The binder, a nanobody, covers a mostly helical surface of an archaeal GAF domain-containing protein, where oily and aromatic side chains lie among a few polar ones. Read every structure and binding effect here as a computed prediction rather than a measurement.

Target: MDLKEFARSQMQAACQYLKEKNPKYDWVGFYVLEHGKLKLEAFVGEKTDHVEINLGDGLCSLAVLKNDIVNEYDVKSNPKYLACFPSTQSEIVVPVRYQGEPIGEIDIDSDKKAAFSKEDEAMLSSIADLMAPLVHEFFVK

Starting binder: QVQLVESGGGLVQAGGSLRLSCAASGSILSKNYVGWYRQAPGKQRELVAAIGPFGIIDYADSVKGRFTLSRDNAKNTVYLQMNSLKPEDTAVYYCNVLLDRGYWGQGTQVTVSS

Computed backbone of the complex, before any changes:
């Protein structure tokens, strides 16, 4: 069994689970931080050109650099927003941390403004914590 | 410390079936990545089936279509149903949390005669 492919399948499963349980989550992606870049390893939704993001670009980069959740209620009013889809109205980015350090992130776009509540933040943080050891073991090294 | 107990092995003729069980205390199996490994004499231990906390299962190519992993969260138990067994499946079978490398149980011997 290829353990990196198993790990990627679990990232894909997490994305699918989130989208199926939350109709307002219009795109769900999982990025891994490798050599200073965010690489898209799994997603559910429309295909994006942002499969590799340099640190410094967009809300995904901001979440890593601040090591904190970025919950943007209205992306159209945010100058740091890197547009993936014209329909997106809000975005949440939740860092995946191992031993306090960011090693990846869960990125969710919604076509609704202010789609992500404090309850969404807490649930997404729990998913990120569950994924962190797998990401650390098989991607970050 | 995680303690996992394997059971259900035995001697079976080729083409036969066995069901292995992996039991743990608490809810450890439902909150972790759990794998079934096997080790034949003189071979390295290999992962043959694994399940994640979202219920996604993957198999080694050598056992796909013959082995079925399942989990009963109420009993904190993971099962490996092994069908169409071959002599090449002869090994000691272990279960473990995929990312925990500190403890291995005794395993359960599976012997498939031709």
């Amino acid at each position: 069994m290829d353990l990196k492919e198993f790990a990627r399948s679990q990232m894909q499963a997490a994305c699918q689970y989130l989208k199926e349980k939350n109709p307002k989550y219009d795109w769900v992606g999982f990025y891994v931080l490798e050599h200073g870049k965010l690489k898209l390893e799994a997603f559910v939704g429309e295909k994006t050109d942002h499969v590799e993001i340099n640190l410094g670009d967009g809300l995904c980069s901001l979440a890593v650099l601040k090591n904190d959740i970025v919950n943007e209620y209205d992306v159209k009013s945010n100058p740091k927003y890197l547009a993936c889809f014209p329909s997106t109205q809000s975005e949440i980015v939740v860092p995946v941390r191992y031993q306090g350090e960011p090693i990846g992130e869960i990125d969710i776009d919604s076509d609704k403004k202010a789609a992500f509540s404090k309850e969404d933040e807490a649930m997404l943080s729990s998913i990120a914590d569950l994924m962190a050891p797998l990401v650390h073991e098989f991607f970050v090294k | 410390q995680v303690q996992l107990v394997e059971s259900g092995g035995g001697l079976v003729q080729a083409g036969g079936s066995l069901r292995l069980s992996c039991a743990a205390s608490g809810s450890i199996l439902s909150k972790n990545y759990v794998g079934w490994y096997r080790q034949a004499p003189g071979k390295q231990r290999e992962l043959v089936a694994a399940i994640g906390p979202f219920g996604i299962i993957d198999y080694a190519d050598s056992v796909k279509g013959r082995f079925t992993l399942s989990r009963d969260n109420a009993k904190n138990t993971v099962y490996l149903q092994m069908n169409s067994l071959k002599p090449e499946d002869t090994a000691v079978y272990y279960c473990n949390v995929l990312l925990d490398r500190g403890y291995w149980g005794q395993g359960t011997q599976v012997t498939v005669s031709s």

Numbering runs sequentially along each chain, not by an antibody scheme. Each step modifies the running best, initially the starting binder. Replaced residues are the binder's, and the residues they touch are the target's.

Do G52S and I56Y weaken the interaction? In CDR2, G52 grazes F6 and Q10, while I56 rests on A13 and makes a backbone hydrogen bond to Q10. Yes, predicted binding weakens. No reliable pose emerges, though either larger side chain might crowd the helix around Q10.

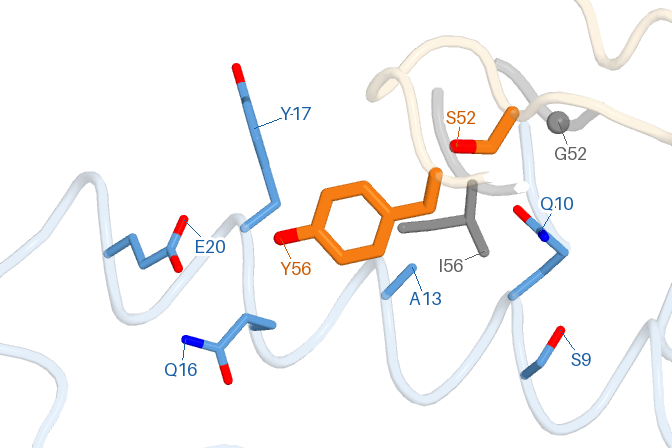
G52S and I56Y near target Q10, A13 and Y17, with old side chains gray, new ones orange and target residues blue. In every panel, a dashed line is a polar contact in that particular model; the description keeps to bonds found in a majority of the models.

Do F54I and R101Y compromise binding? F54 in CDR2 lies against A14, Y17, I127 and L130, and R101 in CDR3 forms a salt bridge with E137. Yes, modelled binding suffers. The variant cannot be placed with confidence, and losing either the ring or the charge could be responsible.

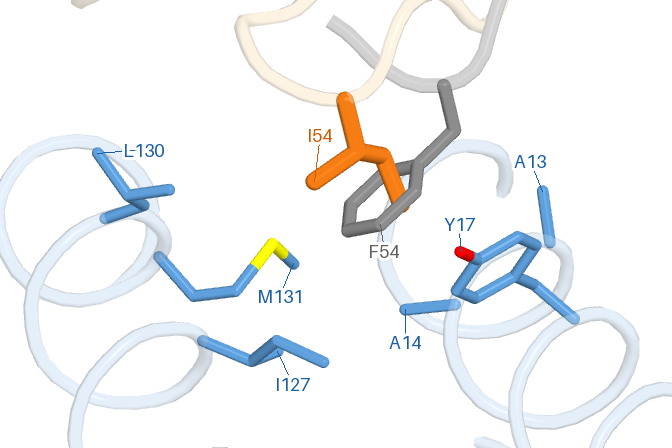
F54I beside target A14, Y17, I127 and L130.

Can I order A50I with F54Y without losing binding? A50 in CDR2 sits against M1 and F6, and F54 occupies its largely oily patch. No, binding is predicted to drop. The pose is uncertain, but isoleucine may be too bulky, or the tyrosine hydroxyl may lack a partner.

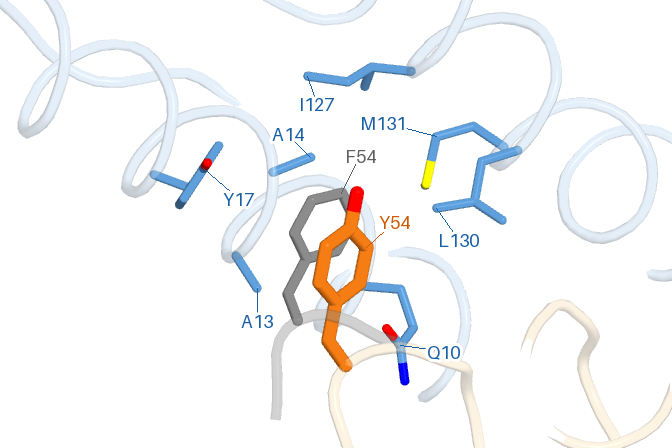
F54Y beside target A14, Y17, I127 and L130.

How does binding shift, if at all, with Y33K and P53L? Y33 in CDR1 contacts F6, Q10 and L134, and P53 in CDR2 meets L130. The prediction shifts downward, with no dependable pose. Lysine would bring charge to a greasy surface, and removing proline may loosen the loop.

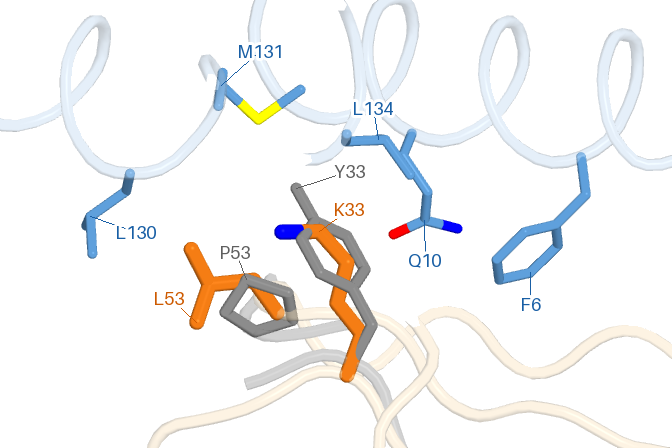
Y33K and P53L near target F6, Q10, L130 and L134.

Does A50S with F54Y hurt or help? Again, A50 touches M1 and F6, and F54 touches A14, Y17, I127 and L130. It hurts predicted binding badly, and the pose is unresolved. Alongside the same F54Y, serine fares worse than isoleucine did, suggesting that position 50 prefers a nonpolar side chain.

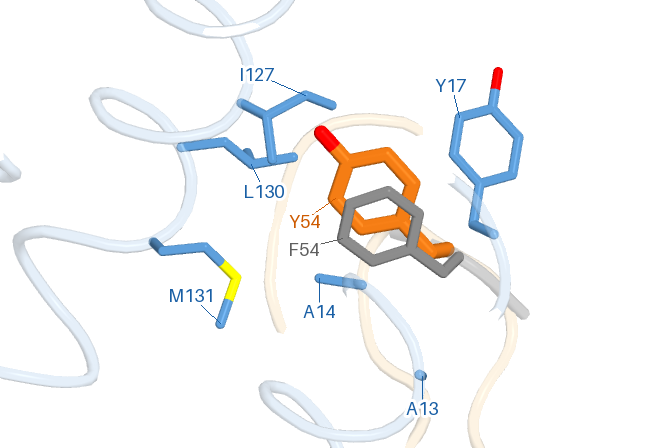
F54Y near target A14, Y17, I127 and L130, with the variant laid onto the earlier design's pose.

Do G52T and Y59F weaken the interaction? G52 lies just within reach of F6 and Q10, and Y59, also in CDR2, brushes M1. Yes, the computed interaction is weaker, with no trustworthy pose. As with serine earlier, there may be too little room for a side chain at 52.

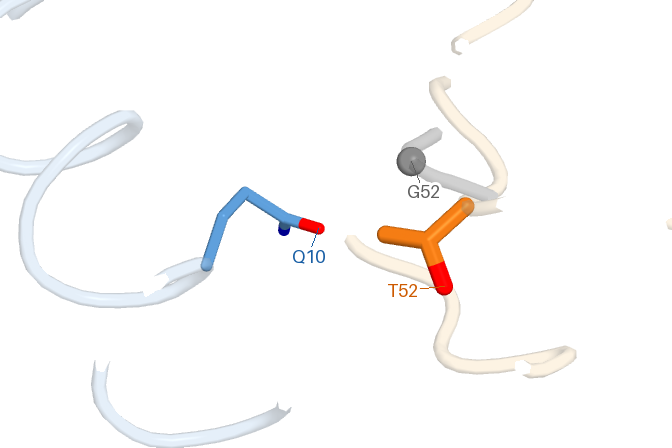
G52T beside target Q10.

Is binding compromised by I57Y and Y59F? I57 in CDR2 has no lasting target contact, and Y59 only skims M1. No, it is predicted to strengthen, and both replacements enter the running best. Y57 grazes F6, F59 still skims M1, and binder F54 gains contact with A13. These light contacts explain little, but the presence of Y59F here makes G52T the likelier liability in the previous step.

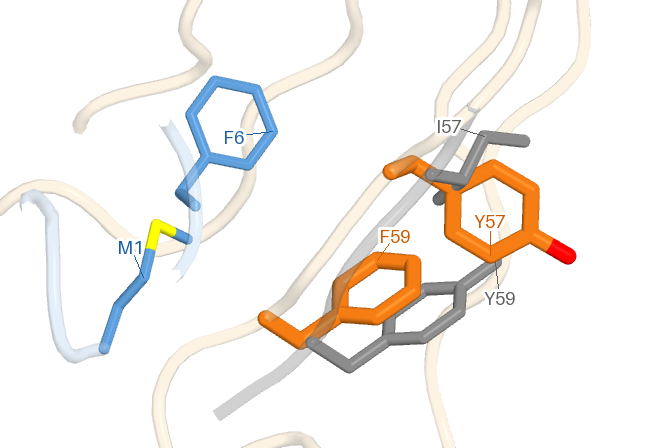
I57Y and Y59F near target M1 and F6.

Can I order P53I with D100T and keep binding? P53 rests on L130, while D100 in CDR3 has no regular partner. No, binding is expected to fall sharply. I53 still meets L130, T100 remains unengaged, and binder L99 gains contact with L134. The contacts do not explain the loss; proline may matter for the loop's shape.

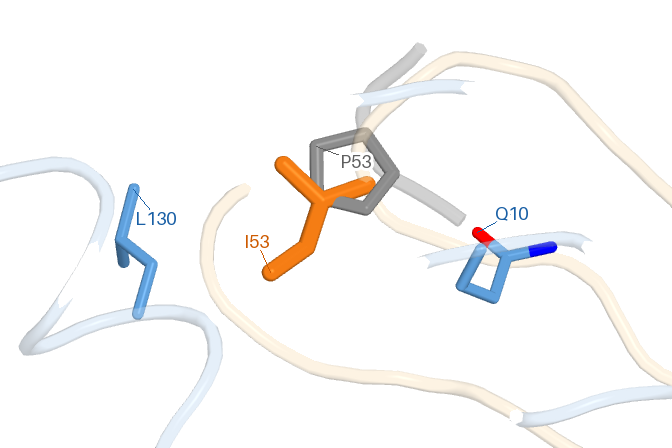
P53I beside target Q10 and L130.

Which way does binding move with S30P and F54L? S30 in CDR1 brushes L130, while F54 now lies against A13, A14, Y17 and I127. It moves downward in the prediction. P30 loses its contact, and L54 only grazes A14 and M131, although binder I56 and L98 gain contacts with Q10 and L3, respectively. Leucine probably fills the patch less well than a flat ring, though P30 may contribute.

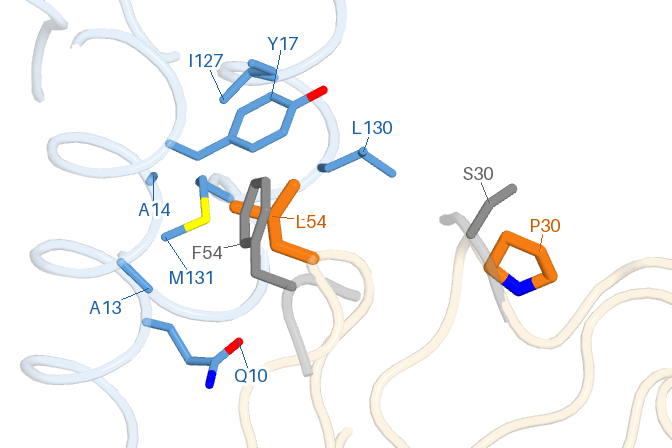
S30P and F54L, with target A13, A14, Y17, I127 and L130.

Do Y33L, G52N and P53V together hurt or help? Y33 contacts F6, Q10 and L134 and hydrogen-bonds to the L130 backbone; G52 skims F6 and Q10; P53 meets L130. They hurt modelled binding severely. No convincing pose remains to show whether the lost ring, the lost glycine or the lost proline matters most.

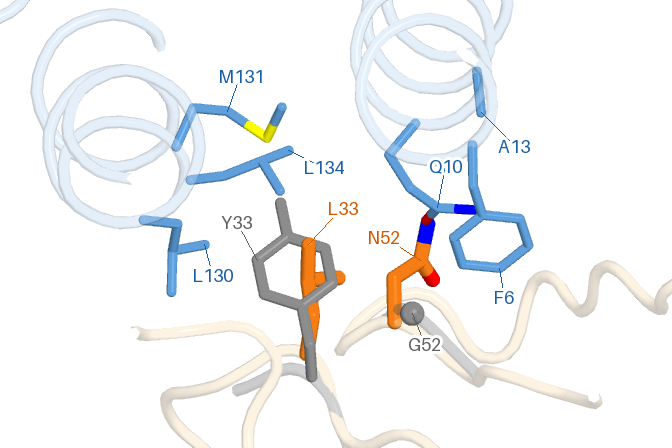
Y33L and G52N near target F6, Q10, L130 and L134.

Do K31A, N32S and G102N weaken the interaction? K31 and N32 in CDR1 touch L130 lightly, and G102 in CDR3 has no stable contact. No, the predicted interaction tightens, and all three join the running best. A31 still brushes L130. S32 hydrogen-bonds to the backbone of L130 and L134 and nestles against P133 and L134, while N102 hydrogen-bonds to E137.

Elsewhere on the binder, Y33 trades Q10 for L3 and F138, P53 gains Q10, A50 loses M1, and F54 loses I127. The small serine may let CDR1 settle closer to the helix, but no replacement can be credited alone.

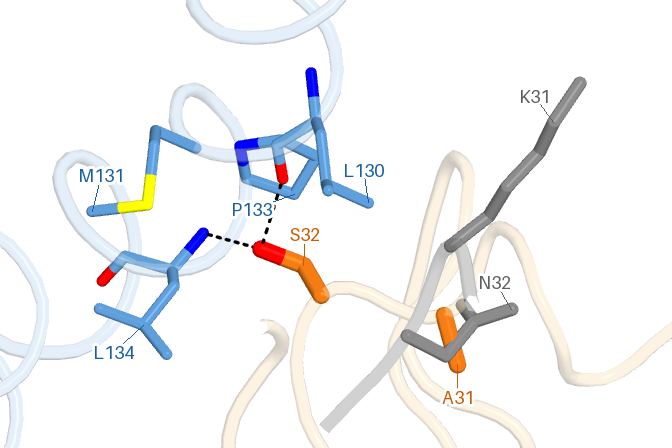
K31A and N32S beside target L130, P133 and L134.

Do Y33I and L98V compromise binding? Y33 now lies against L3, F6 and F138, and binder L98 in CDR3 against P133 and E137. Yes, predicted binding is heavily compromised. I33 touches F6, L134 and F138 but not L3, while V98 keeps both partners. Despite new contacts from binder F54 and I56, the smaller side chains may fill the interface less completely.

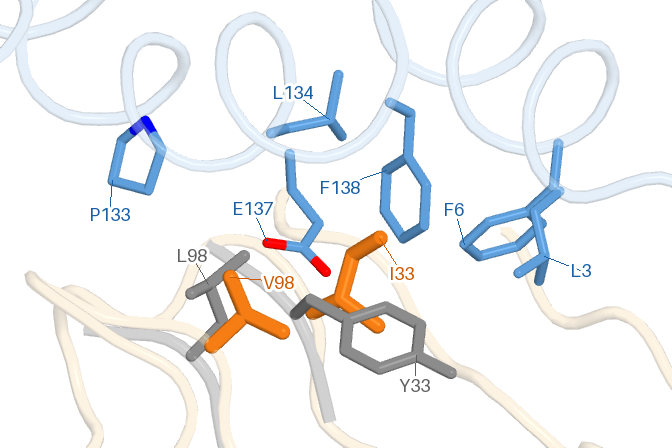
Y33I and L98V among target L3, F6, P133, E137 and F138.

Can I order Y57T with D100T without losing binding? Y57 grazes F6, and D100 now makes a backbone hydrogen bond to the target's Y98. Yes, binding is expected to improve, and both pass into the running best. T57 still grazes F6, and T100 brushes target Y98 and P133. Binder A50 regains M1 and F54 regains I127, while P53 loses Q10, F54 loses contact with M131, and N102 loses its bond to E137.

This exchange offers no clear explanation. It does point to P53I as the likelier cause of the earlier loss with D100T, although the background differs.

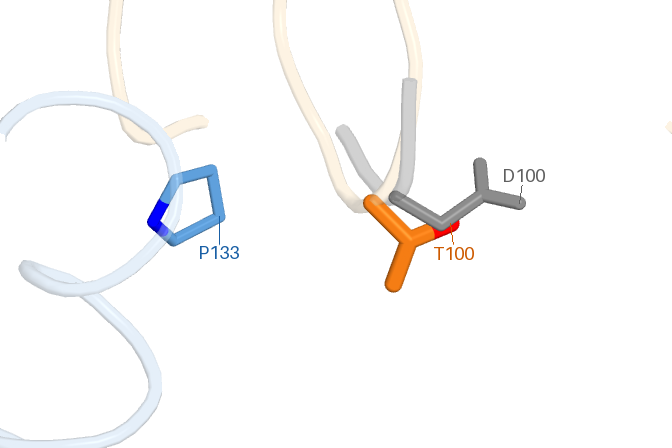
D100T beside target P133.

How does binding respond to Y33M, F59D and L98I? Y33 contacts L3, F6 and F138, F59 skims M1, and binder L98 meets P133 and E137. The prediction falls steeply. M33 touches F6, A7, L134 and F138, D59 still skims M1, and I98 moves to L3. Binder S32 loses P133 and both hydrogen bonds to the target backbone, so a displaced CDR1 may underlie the drop.

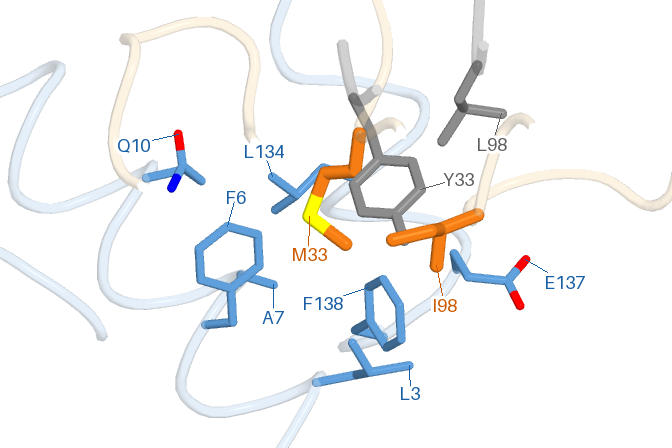
Y33M and L98I among target L3, F6, A7, L134 and F138.

Do Y33W and L99V hurt or help? Y33 sits against L3, F6 and F138, while L99 in CDR3 brushes P133. They hurt predicted binding greatly. W33 spreads over F6, Q10, L130, M131 and L134, V99 contacts P133, L134, E137 and F138, and binder F54 and I56 gain contacts too. Yet S32 again loses P133 and its hydrogen bonds, suggesting that broader contact does not repay unseating it.

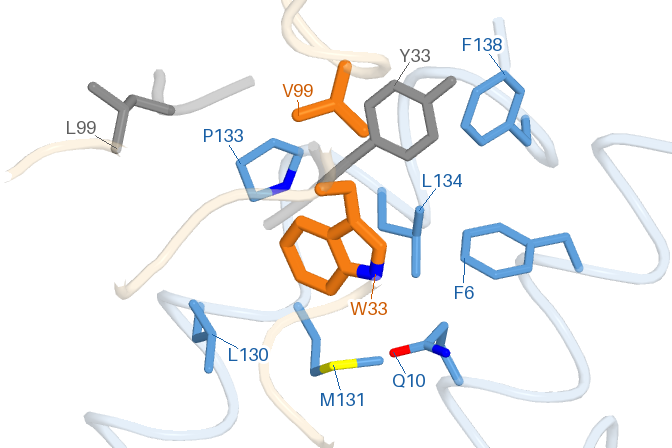
Y33W and L99V among target F6, L130, P133, L134 and F138.

The best design overall carries K31A, N32S, I57T (by way of tyrosine), Y59F, D100T and G102N. Its predicted binding is far better than the starting binder's, and its interface is modelled with confidence.

Final binder: QVQLVESGGGLVQAGGSLRLSCAASGSILSASYVGWYRQAPGKQRELVAAIGPFGITDFADSVKGRFTLSRDNAKNTVYLQMNSLKPEDTAVYYCNVLLTRNYWGQGTQVTVSS

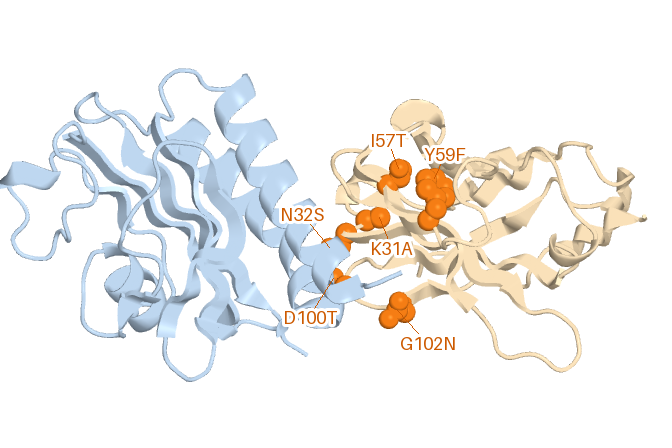
The final complex, with the target pale blue, the binder pale orange and side chains that differ from the start as orange spheres.

For this target, the predictions favor two aromatic anchors on the binder: tyrosine at 33 against target L3, F6 and F138, and phenylalanine at 54 against A13, A14, Y17 and I127. They also favor a small serine at 32, hydrogen-bonding to the backbone of target L130 and L134. Binder L47, A50 and D58 cover the target's M1 region, P53 meets L130, and binder L98 meets P133 and E137. Threonine is accommodated at the lightly engaged positions 57 and 100.

The predictions argue against adding a side chain at 52, putting a polar one at 50, removing proline at 53, swapping either anchor even for another aromatic, or unseating S32. Because replacements always come in groups here, these preferences remain inferences.